# Substitutions in a minibinder against an Acinetobacter tetratricopeptide repeat protein

Our target is a tetratricopeptide repeat protein from Acinetobacter.

Target sequence: MKVGDLYLSGTGTEQNIEQSVHWYKAAADQGTTDAFAWLMTQAYQGTPHADQVIRKMQQDGNIFLAHWVLDLAKKTHDPAAEYTVGWMYDTGKGLIQDKHQAQIWYEKAAKQKNVEAIKVLGNQHYFSEHPSSTPDKADEYLSYAAEQGQDADSAMKMAHYYHYDIRDGEKARQWYAKACALGDTDSQHMADTYETWKDTGPLQPNEPP

Starting minibinder: MSEKLRALLEEFIALAEKAANGDDSEETQLAIPKALVQIFALRIEEEEEEKRKKRNAGASSMYEPRRLGREDYKNR

Modelled complex:
């Protein structure tokens, strides 16, 4: 069944459409990608429960959908598909969990500047969760995610790196200000109080100000 | 529903409408699965962001130290 045919078949009454969500979910759970596409159409149109069903299918790890995404990533190298495959290997949702494969696919997506993959890799290197993790790689990924990806969390990690690890208060302040500009309201305090800590060194993370 | 997700769904609907109106081109047929994967990836990204916000709600700018050995800290 072509996606266009699925779109047309979803034009029944509101009650019939809601009941159809149940049946299309069952078909999608058995690997019918056209049923998944129909469910996405219904979520856009506001059909009750369609969005919940799609979210549940992702969280439960539909194996047929996962292999379909994997095939698309291999054929097209689409960065969103590569990130999604990485996530599926990372979490074991739809694919058997494999952190090494997750890393490979995240790196493919990051090479194409997929921000979500870069955020994941930055966090992995920051927390030393990968065998080849280094502070330099963490800095590379996190700074890109903060500046080009507008990710406040990555900016905060860069601020903490300069504040507590490098002990460069001016760079720490700049990164706290960046995180605040990106919407991290907790960093406002550190940026605003720079004059109180710039000359005396940073407090330990758990210390009261 | 986020505006980014709505925009991607609108693109998908437009592609599905072209196919329903007889556009059997290879370009349209390849674009539909790409649009679906982009929607799928965006939903993952939004859910992972919400999980991170929930974990951070009680932390309030707490420093999360790197899980590096002491030698790694000396090189900073």
């Amino acid at each position: 069944m072509k996606v266009g045919d699925l779109y047309l078949s979803g034009t029944g009454t509101e009650q019939n459409i809601e009941q159809s969500v149940h049946w299309y979910k069952a078909a999608a759970d058995q690997g019918t990608t056209d049923a998944f596409a129909w469910l996405m159409t219904q979520a856009y149109q506001g059909t009750p429960h369609a969005d919940q069903v799609i979210r549940k299918m992702q969280q439960d790890g539909n194996i047929f959908l996962a292999h379909w995404v994997l095939d698309l990533a291999k054929k097209t190298h689409d960065p969103a598909a590569e990130y999604t495959v990485g996530w599926m290997y990372d979490t074991g949702k739809g694919l058997i969990q494999d952190k090494h494969q997750a890393q490979i696919w995240y790196e493919k997506a990051a090479k194409q500047k997929n921000v979500e993959a870069i955020k994941v890799l930055g966090n992995q290197h920051y927390f030393s969760e990968h065998p080849s993790s280094t502070p330099d790689k963490a800095d590379e990924y996190l700074s890109y995610a903060a500046e080009q990806g507008q990710d406040a969390d990555s900016a905060m990690k860069m601020a903490h790196y300069y504040h507590y690890d490098i002990r460069d208060g001016e760079k720490a302040r700049q990164w706290y200000a960046k995180a605040c500009a990106l919407g991290d309201t907790d960093s406002q305090h550190m940026a605003d109080t720079y004059e109180t800590w710039k000359d005396t060194g940073p407090l330990q993370p758990n210390e009261p100000p | 529903m986020s505006e980014k997700l709505r925009a991607l769904l609108e693109e998908f609907i437009a592609l599905a409408e072209k196919a329903a109106n007889g556009d059997d081109s290879e370009e349209t047929q390849l674009a539909i699965p790409k649009a679906l994967v982009q929607i799928f990836a965006l939903r993952i990204e939004e859910e992972e962001e919400e999980k991170r916000k929930k974990r951070n709600a009680g932390a309030s700018s707490m420093y999360e130290p790197r899980r590096l050995g002491r030698e790694d800290y000396k090189n900073r």

Every structure and effect here comes from computing and comparing models of the complex, and none is measured.

## A41R

A41R, compared with the starting design, our first incumbent, produces looser predicted binding. Ala41, on the binder's second helix, rests against target Ala80, and with arginine the binder cannot be placed reliably. A long, charged side chain probably fits badly where a methyl group sat.

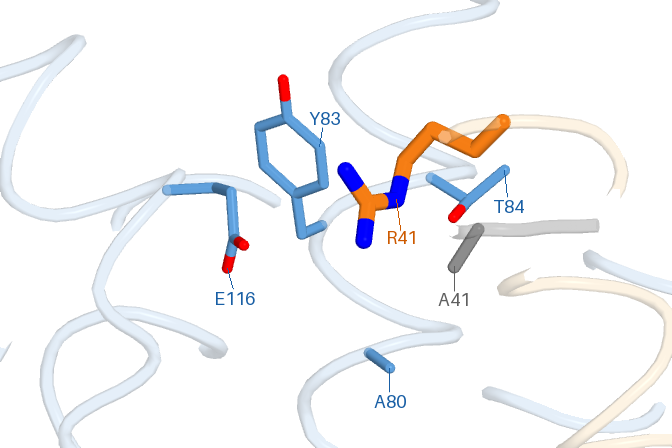
A41R, with the old side chain gray, the new one orange, and target Ala80, Tyr83, Thr84 and Glu116 blue. Only one of the repeated predictions is pictured each time, with dashes for its possible hydrogen bonds; a bond that most other predictions lack is treated as absent in the text.

## R67G

Here is the call for R67G: predicted binding is flat. Arg67, on the binder's third helix, only grazes target Tyr126, Phe127 and Ser128, and glycine makes no lasting contact. There seems to be little to lose, and the incumbent stays.

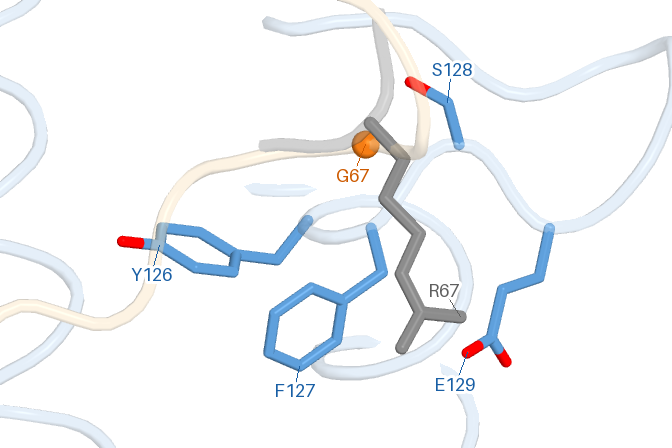
R67G beside target Tyr126, Phe127, Ser128 and Glu129.

## S60T

In the S60T variant, modelled recognition of the target is intact. Serine and threonine in this binder loop both just brush target Asp186, so the extra methyl apparently finds little to do. We keep serine.

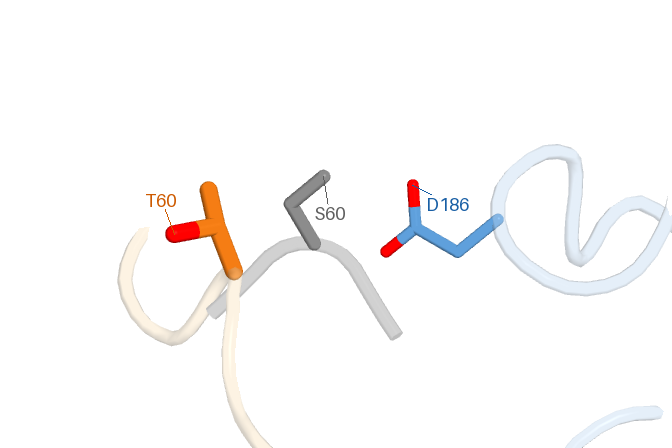
S60T near target Asp186.

## F12I

The flag on F12I is a possible draw in predicted affinity. On the binder's first helix, isoleucine meets target Ala37 as phenylalanine does, while other contacts come and go. Another sizeable hydrophobic residue seems adequate, but we keep Phe12.

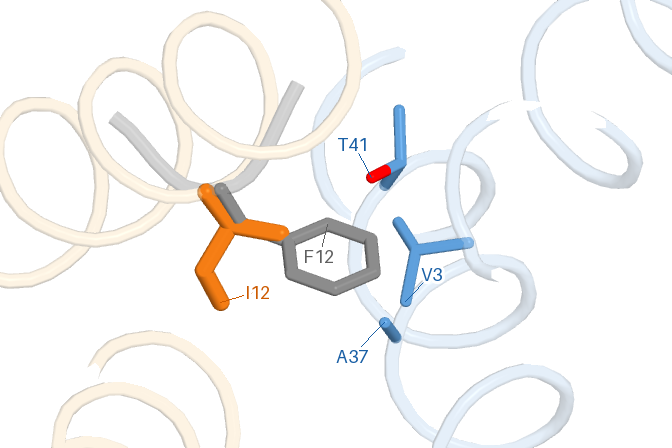
F12I with target Val3, Ala37 and Thr41.

## R76I

Against the incumbent, R76I produces equivalent computed binding. The binder's last residue gives up its contact with target Pro135, which suggests that this contact matters little. The incumbent stands.

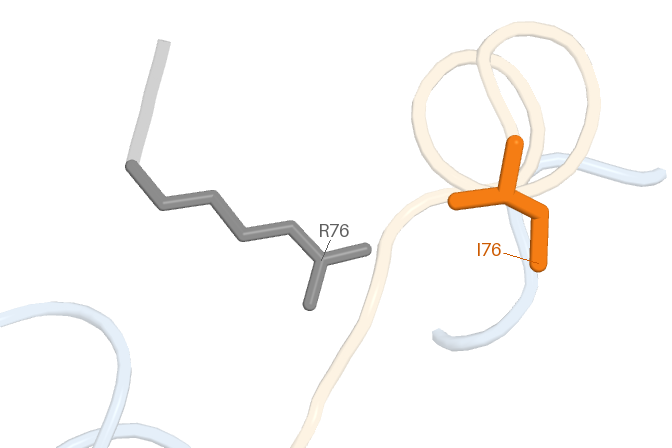
R76I, with the old binder overlaid on the new pose and no target residue close enough to draw.

## L36M

For L36M, the call is that predicted binding is sharply up. Leu36, on the binder's second helix, sits against target Ala37, Met40 and Trp68. Methionine keeps these partners and adds target Phe36, while binder Arg70 picks up target Pro135. The longer, unbranched chain probably fills this hydrophobic pocket more completely. This variant becomes the incumbent.

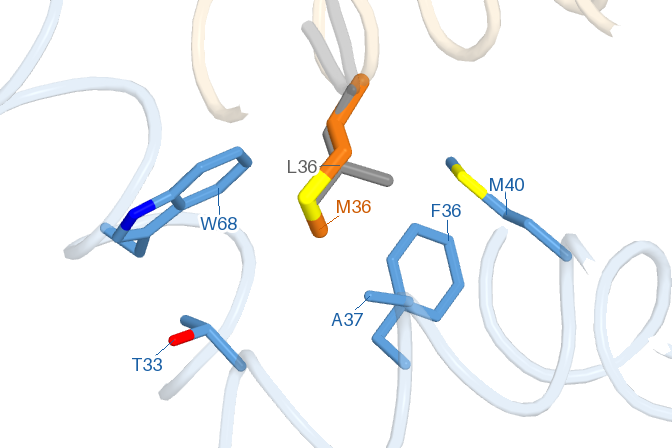
L36M among target Thr33, Phe36, Ala37, Met40 and Trp68.

## Y63W

With Y63W, predicted recognition is about the same. The incumbent's Tyr63, on the third helix, has no stable partner, whereas tryptophan reaches target Lys157. The binder shifts, and its Glu45 trades packing against target Tyr83 for a salt bridge to Lys119. These changes may cancel, and we keep tyrosine.

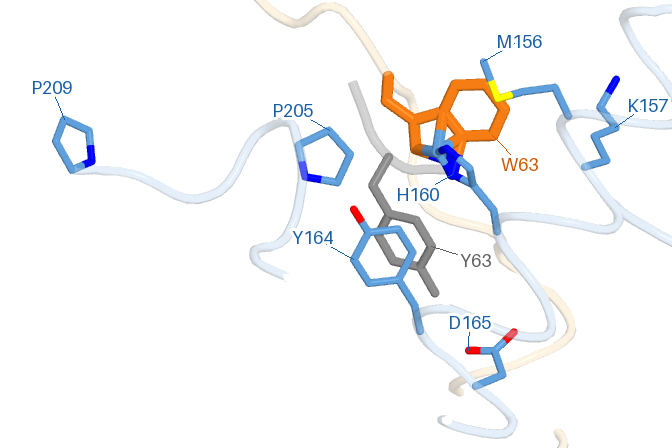
Y63W with target residues including Met156, Lys157, His160 and Tyr164.

## F40R

The flag on F40R is a large predicted loss of affinity. Phe40, on the binder's second helix, lies against target Gln58, Val69, Thr84 and Met88, with a backbone hydrogen bond to Gln58. The arginine variant has no dependable pose, so we can only infer that burying a charge in these largely nonpolar surroundings is costly. Phenylalanine stays.

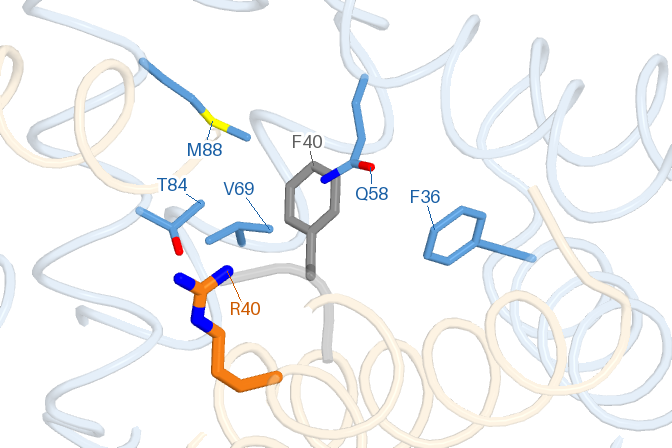
F40R overlaid on the earlier design's pose, with target Phe36, Gln58, Val69, Thr84 and Met88.

## P65Y

P65Y produces modelled binding on a par with the incumbent's. Pro65, on the binder's third helix, makes no persistent contact, while tyrosine hydrogen bonds to target Asp153 and leans on His160. The pose also moves, exchanging contacts elsewhere, so new interactions need not add up to a gain. We pass it over.

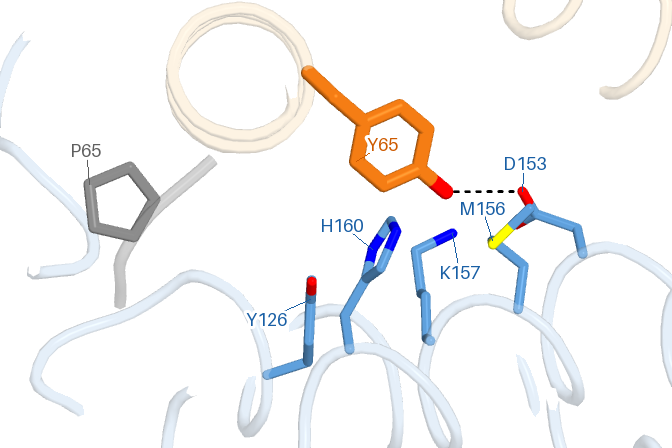
P65Y, with the old binder overlaid on the new pose, near target Asp153, Lys157 and His160.

## R70L

The call for R70L is that predicted binding is level. Arg70, on the binder's third helix, touches target Pro135, hydrogen bonds to Tyr161 and forms a salt bridge with Asp165. Leucine merely rests against Asp165, and the contacts do not explain why that costs so little. Arginine stays.

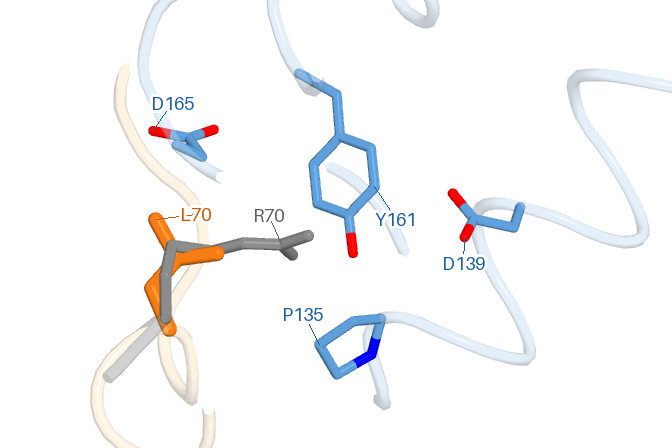
R70L with target Pro135, Asp139, Tyr161 and Asp165.

## L9Y

In the L9Y variant, predicted recognition is better. At this position on the binder's first helix, both residues lie against target Met40 and Tyr44, but an aromatic ring may cover them more fully. The pose shifts too: binder Met1, Gln38 and Ala41 gain contacts, while binder Phe40 loses its hydrogen bond to target Gln58. The benefit may therefore be partly indirect. Our incumbent is now L9Y/L36M.

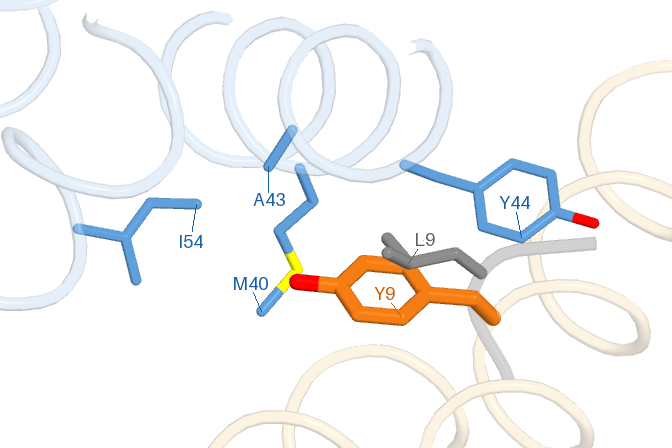
L9Y beside target Met40, Ala43, Tyr44 and Ile54.

## P65I

The flag on P65I is a predicted gain in affinity. Binder Pro65 now skims target Pro205, whereas isoleucine settles against target Phe127. As the pose shifts, binder Lys4 gains hydrogen bonds to the backbone of target Gly149 and Gln150.

Tyrosine brought no gain in an earlier incumbent, so removing proline is probably not the whole explanation, and the new hydrophobic contact or the repositioning may matter. We carry L9Y/L36M/P65I forward.

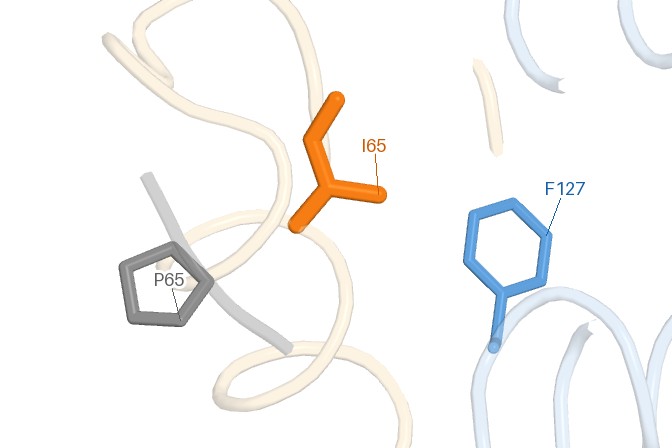
P65I and target Phe127, with the old binder overlaid on the new pose.

## R52P

R52P, set against this incumbent, produces much looser predicted binding. Arg52, on the binder's second helix, contacts target Asn123 and Phe127, although it sits near the like charges of Lys119 and Lys157. Proline holds none of these contacts, and binder Lys4 loses its hydrogen bonds. Lacking a backbone NH, proline probably disrupts the helix as well. We keep arginine.

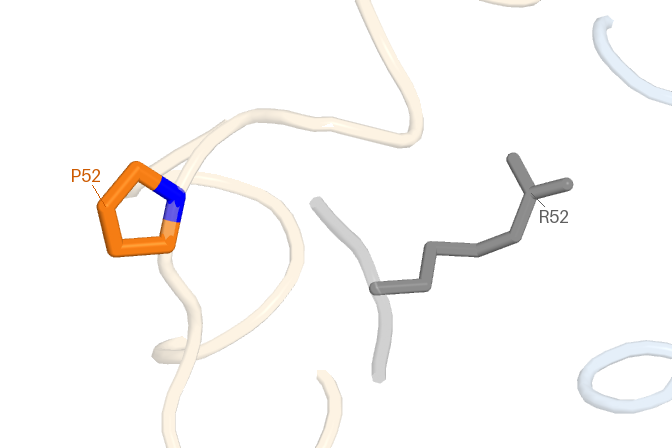
R52P, with the old binder overlaid on the new pose and no target residue within drawing range.

## F12V

Here is the call for F12V: computed binding is down. The incumbent's Phe12 spans target Val3, Ala37 and Met40, while valine meets only Thr41, and the hydrogen bonds from binder Lys4 disappear. Isoleucine was tolerated in the starting design, so valine may be just too small, although the backgrounds differ. The incumbent holds.

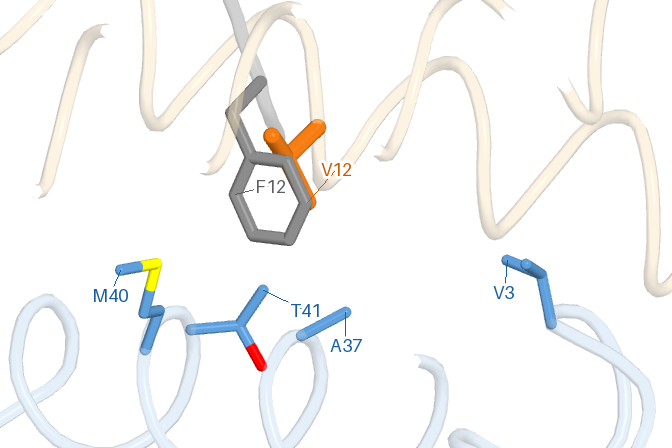
F12V with target Val3, Ala37, Met40 and Thr41.

## E10K

In the E10K variant, recognition is predicted to be intact. Glu10, on the binder's first helix, both touches and hydrogen bonds to target Tyr44. Lysine keeps only the packing, which suggests that the bond is dispensable. We stay with glutamate.

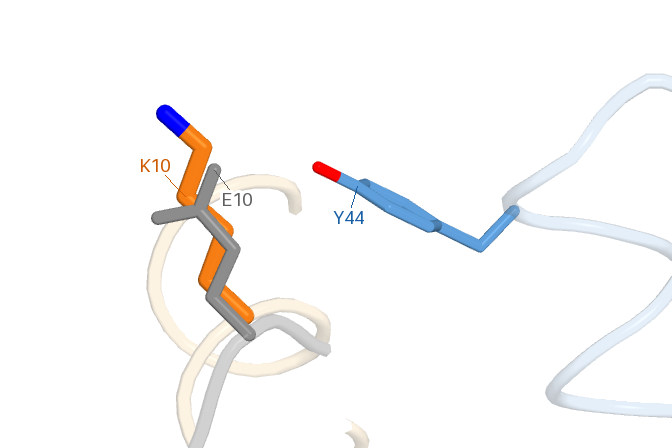
E10K beside target Tyr44.

## F12D

The flag on F12D is a large drop in expected affinity. Aspartate loses phenylalanine's hold on target Val3, Ala37 and Met40, and binder Lys4 and Glu10 also lose hydrogen bonding. A short, charged side chain probably suits this nonpolar patch even less than valine does. Phenylalanine remains.

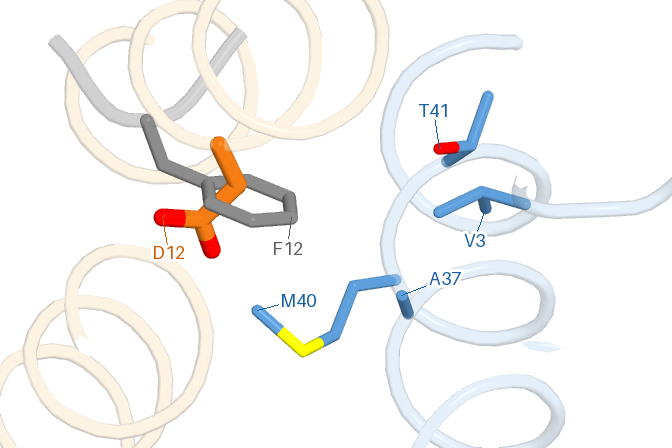
F12D with target Val3, Ala37, Met40 and Thr41.

## E10R

E10R produces predicted binding equivalent to the incumbent's. Like lysine, arginine lies against target Tyr44 without glutamate's hydrogen bond, so the sign of the charge seems unimportant here. The incumbent is unchanged.

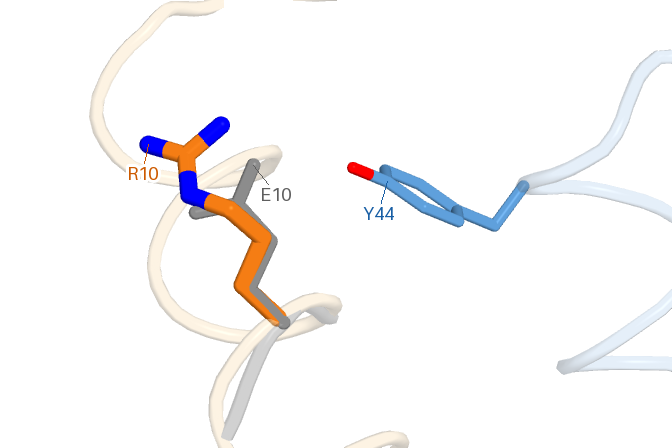
E10R beside target Tyr44.

## L9Y/L36M/P65I and what the target wants

The best design overall is L9Y/L36M/P65I, with a confidently modelled interface and far better predicted binding than the start.

Final sequence: MSEKLRALYEEFIALAEKAANGDDSEETQLAIPKAMVQIFALRIEEEEEEKRKKRNAGASSMYEIRRLGREDYKNR

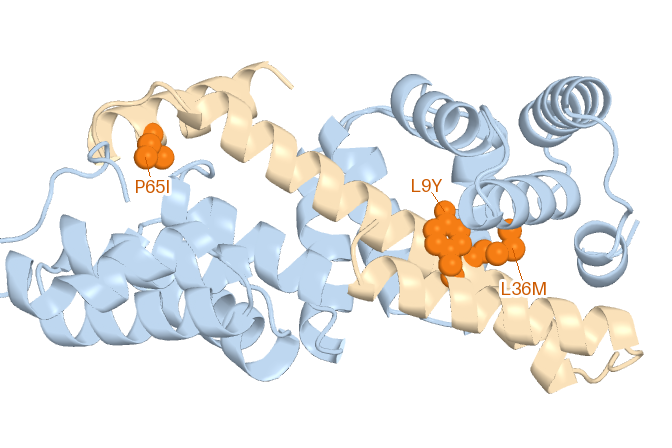
The final complex, with the target pale blue, the binder pale orange and the L9Y/L36M/P65I side chains as orange spheres.

So what should we take away? The predictions favor a hydrophobic core on the binder's second helix: methionine at 36 against target Phe36, Ala37, Met40 and Trp68, phenylalanine at 40, and a small alanine at 41. On the first helix, they favor tyrosine at 9 against target Met40 and Tyr44, and a sizeable hydrophobic residue at 12. On the third, they favor isoleucine at 65 against target Phe127.

Binder positions 10, 60, 63, 67, 70 and 76 appear indifferent to the substitutions tried, even when a hydrogen bond or salt bridge is lost. The predictions favor keeping arginine out of positions 40 and 41, valine and especially aspartate out of 12, and proline out of the helix at 52.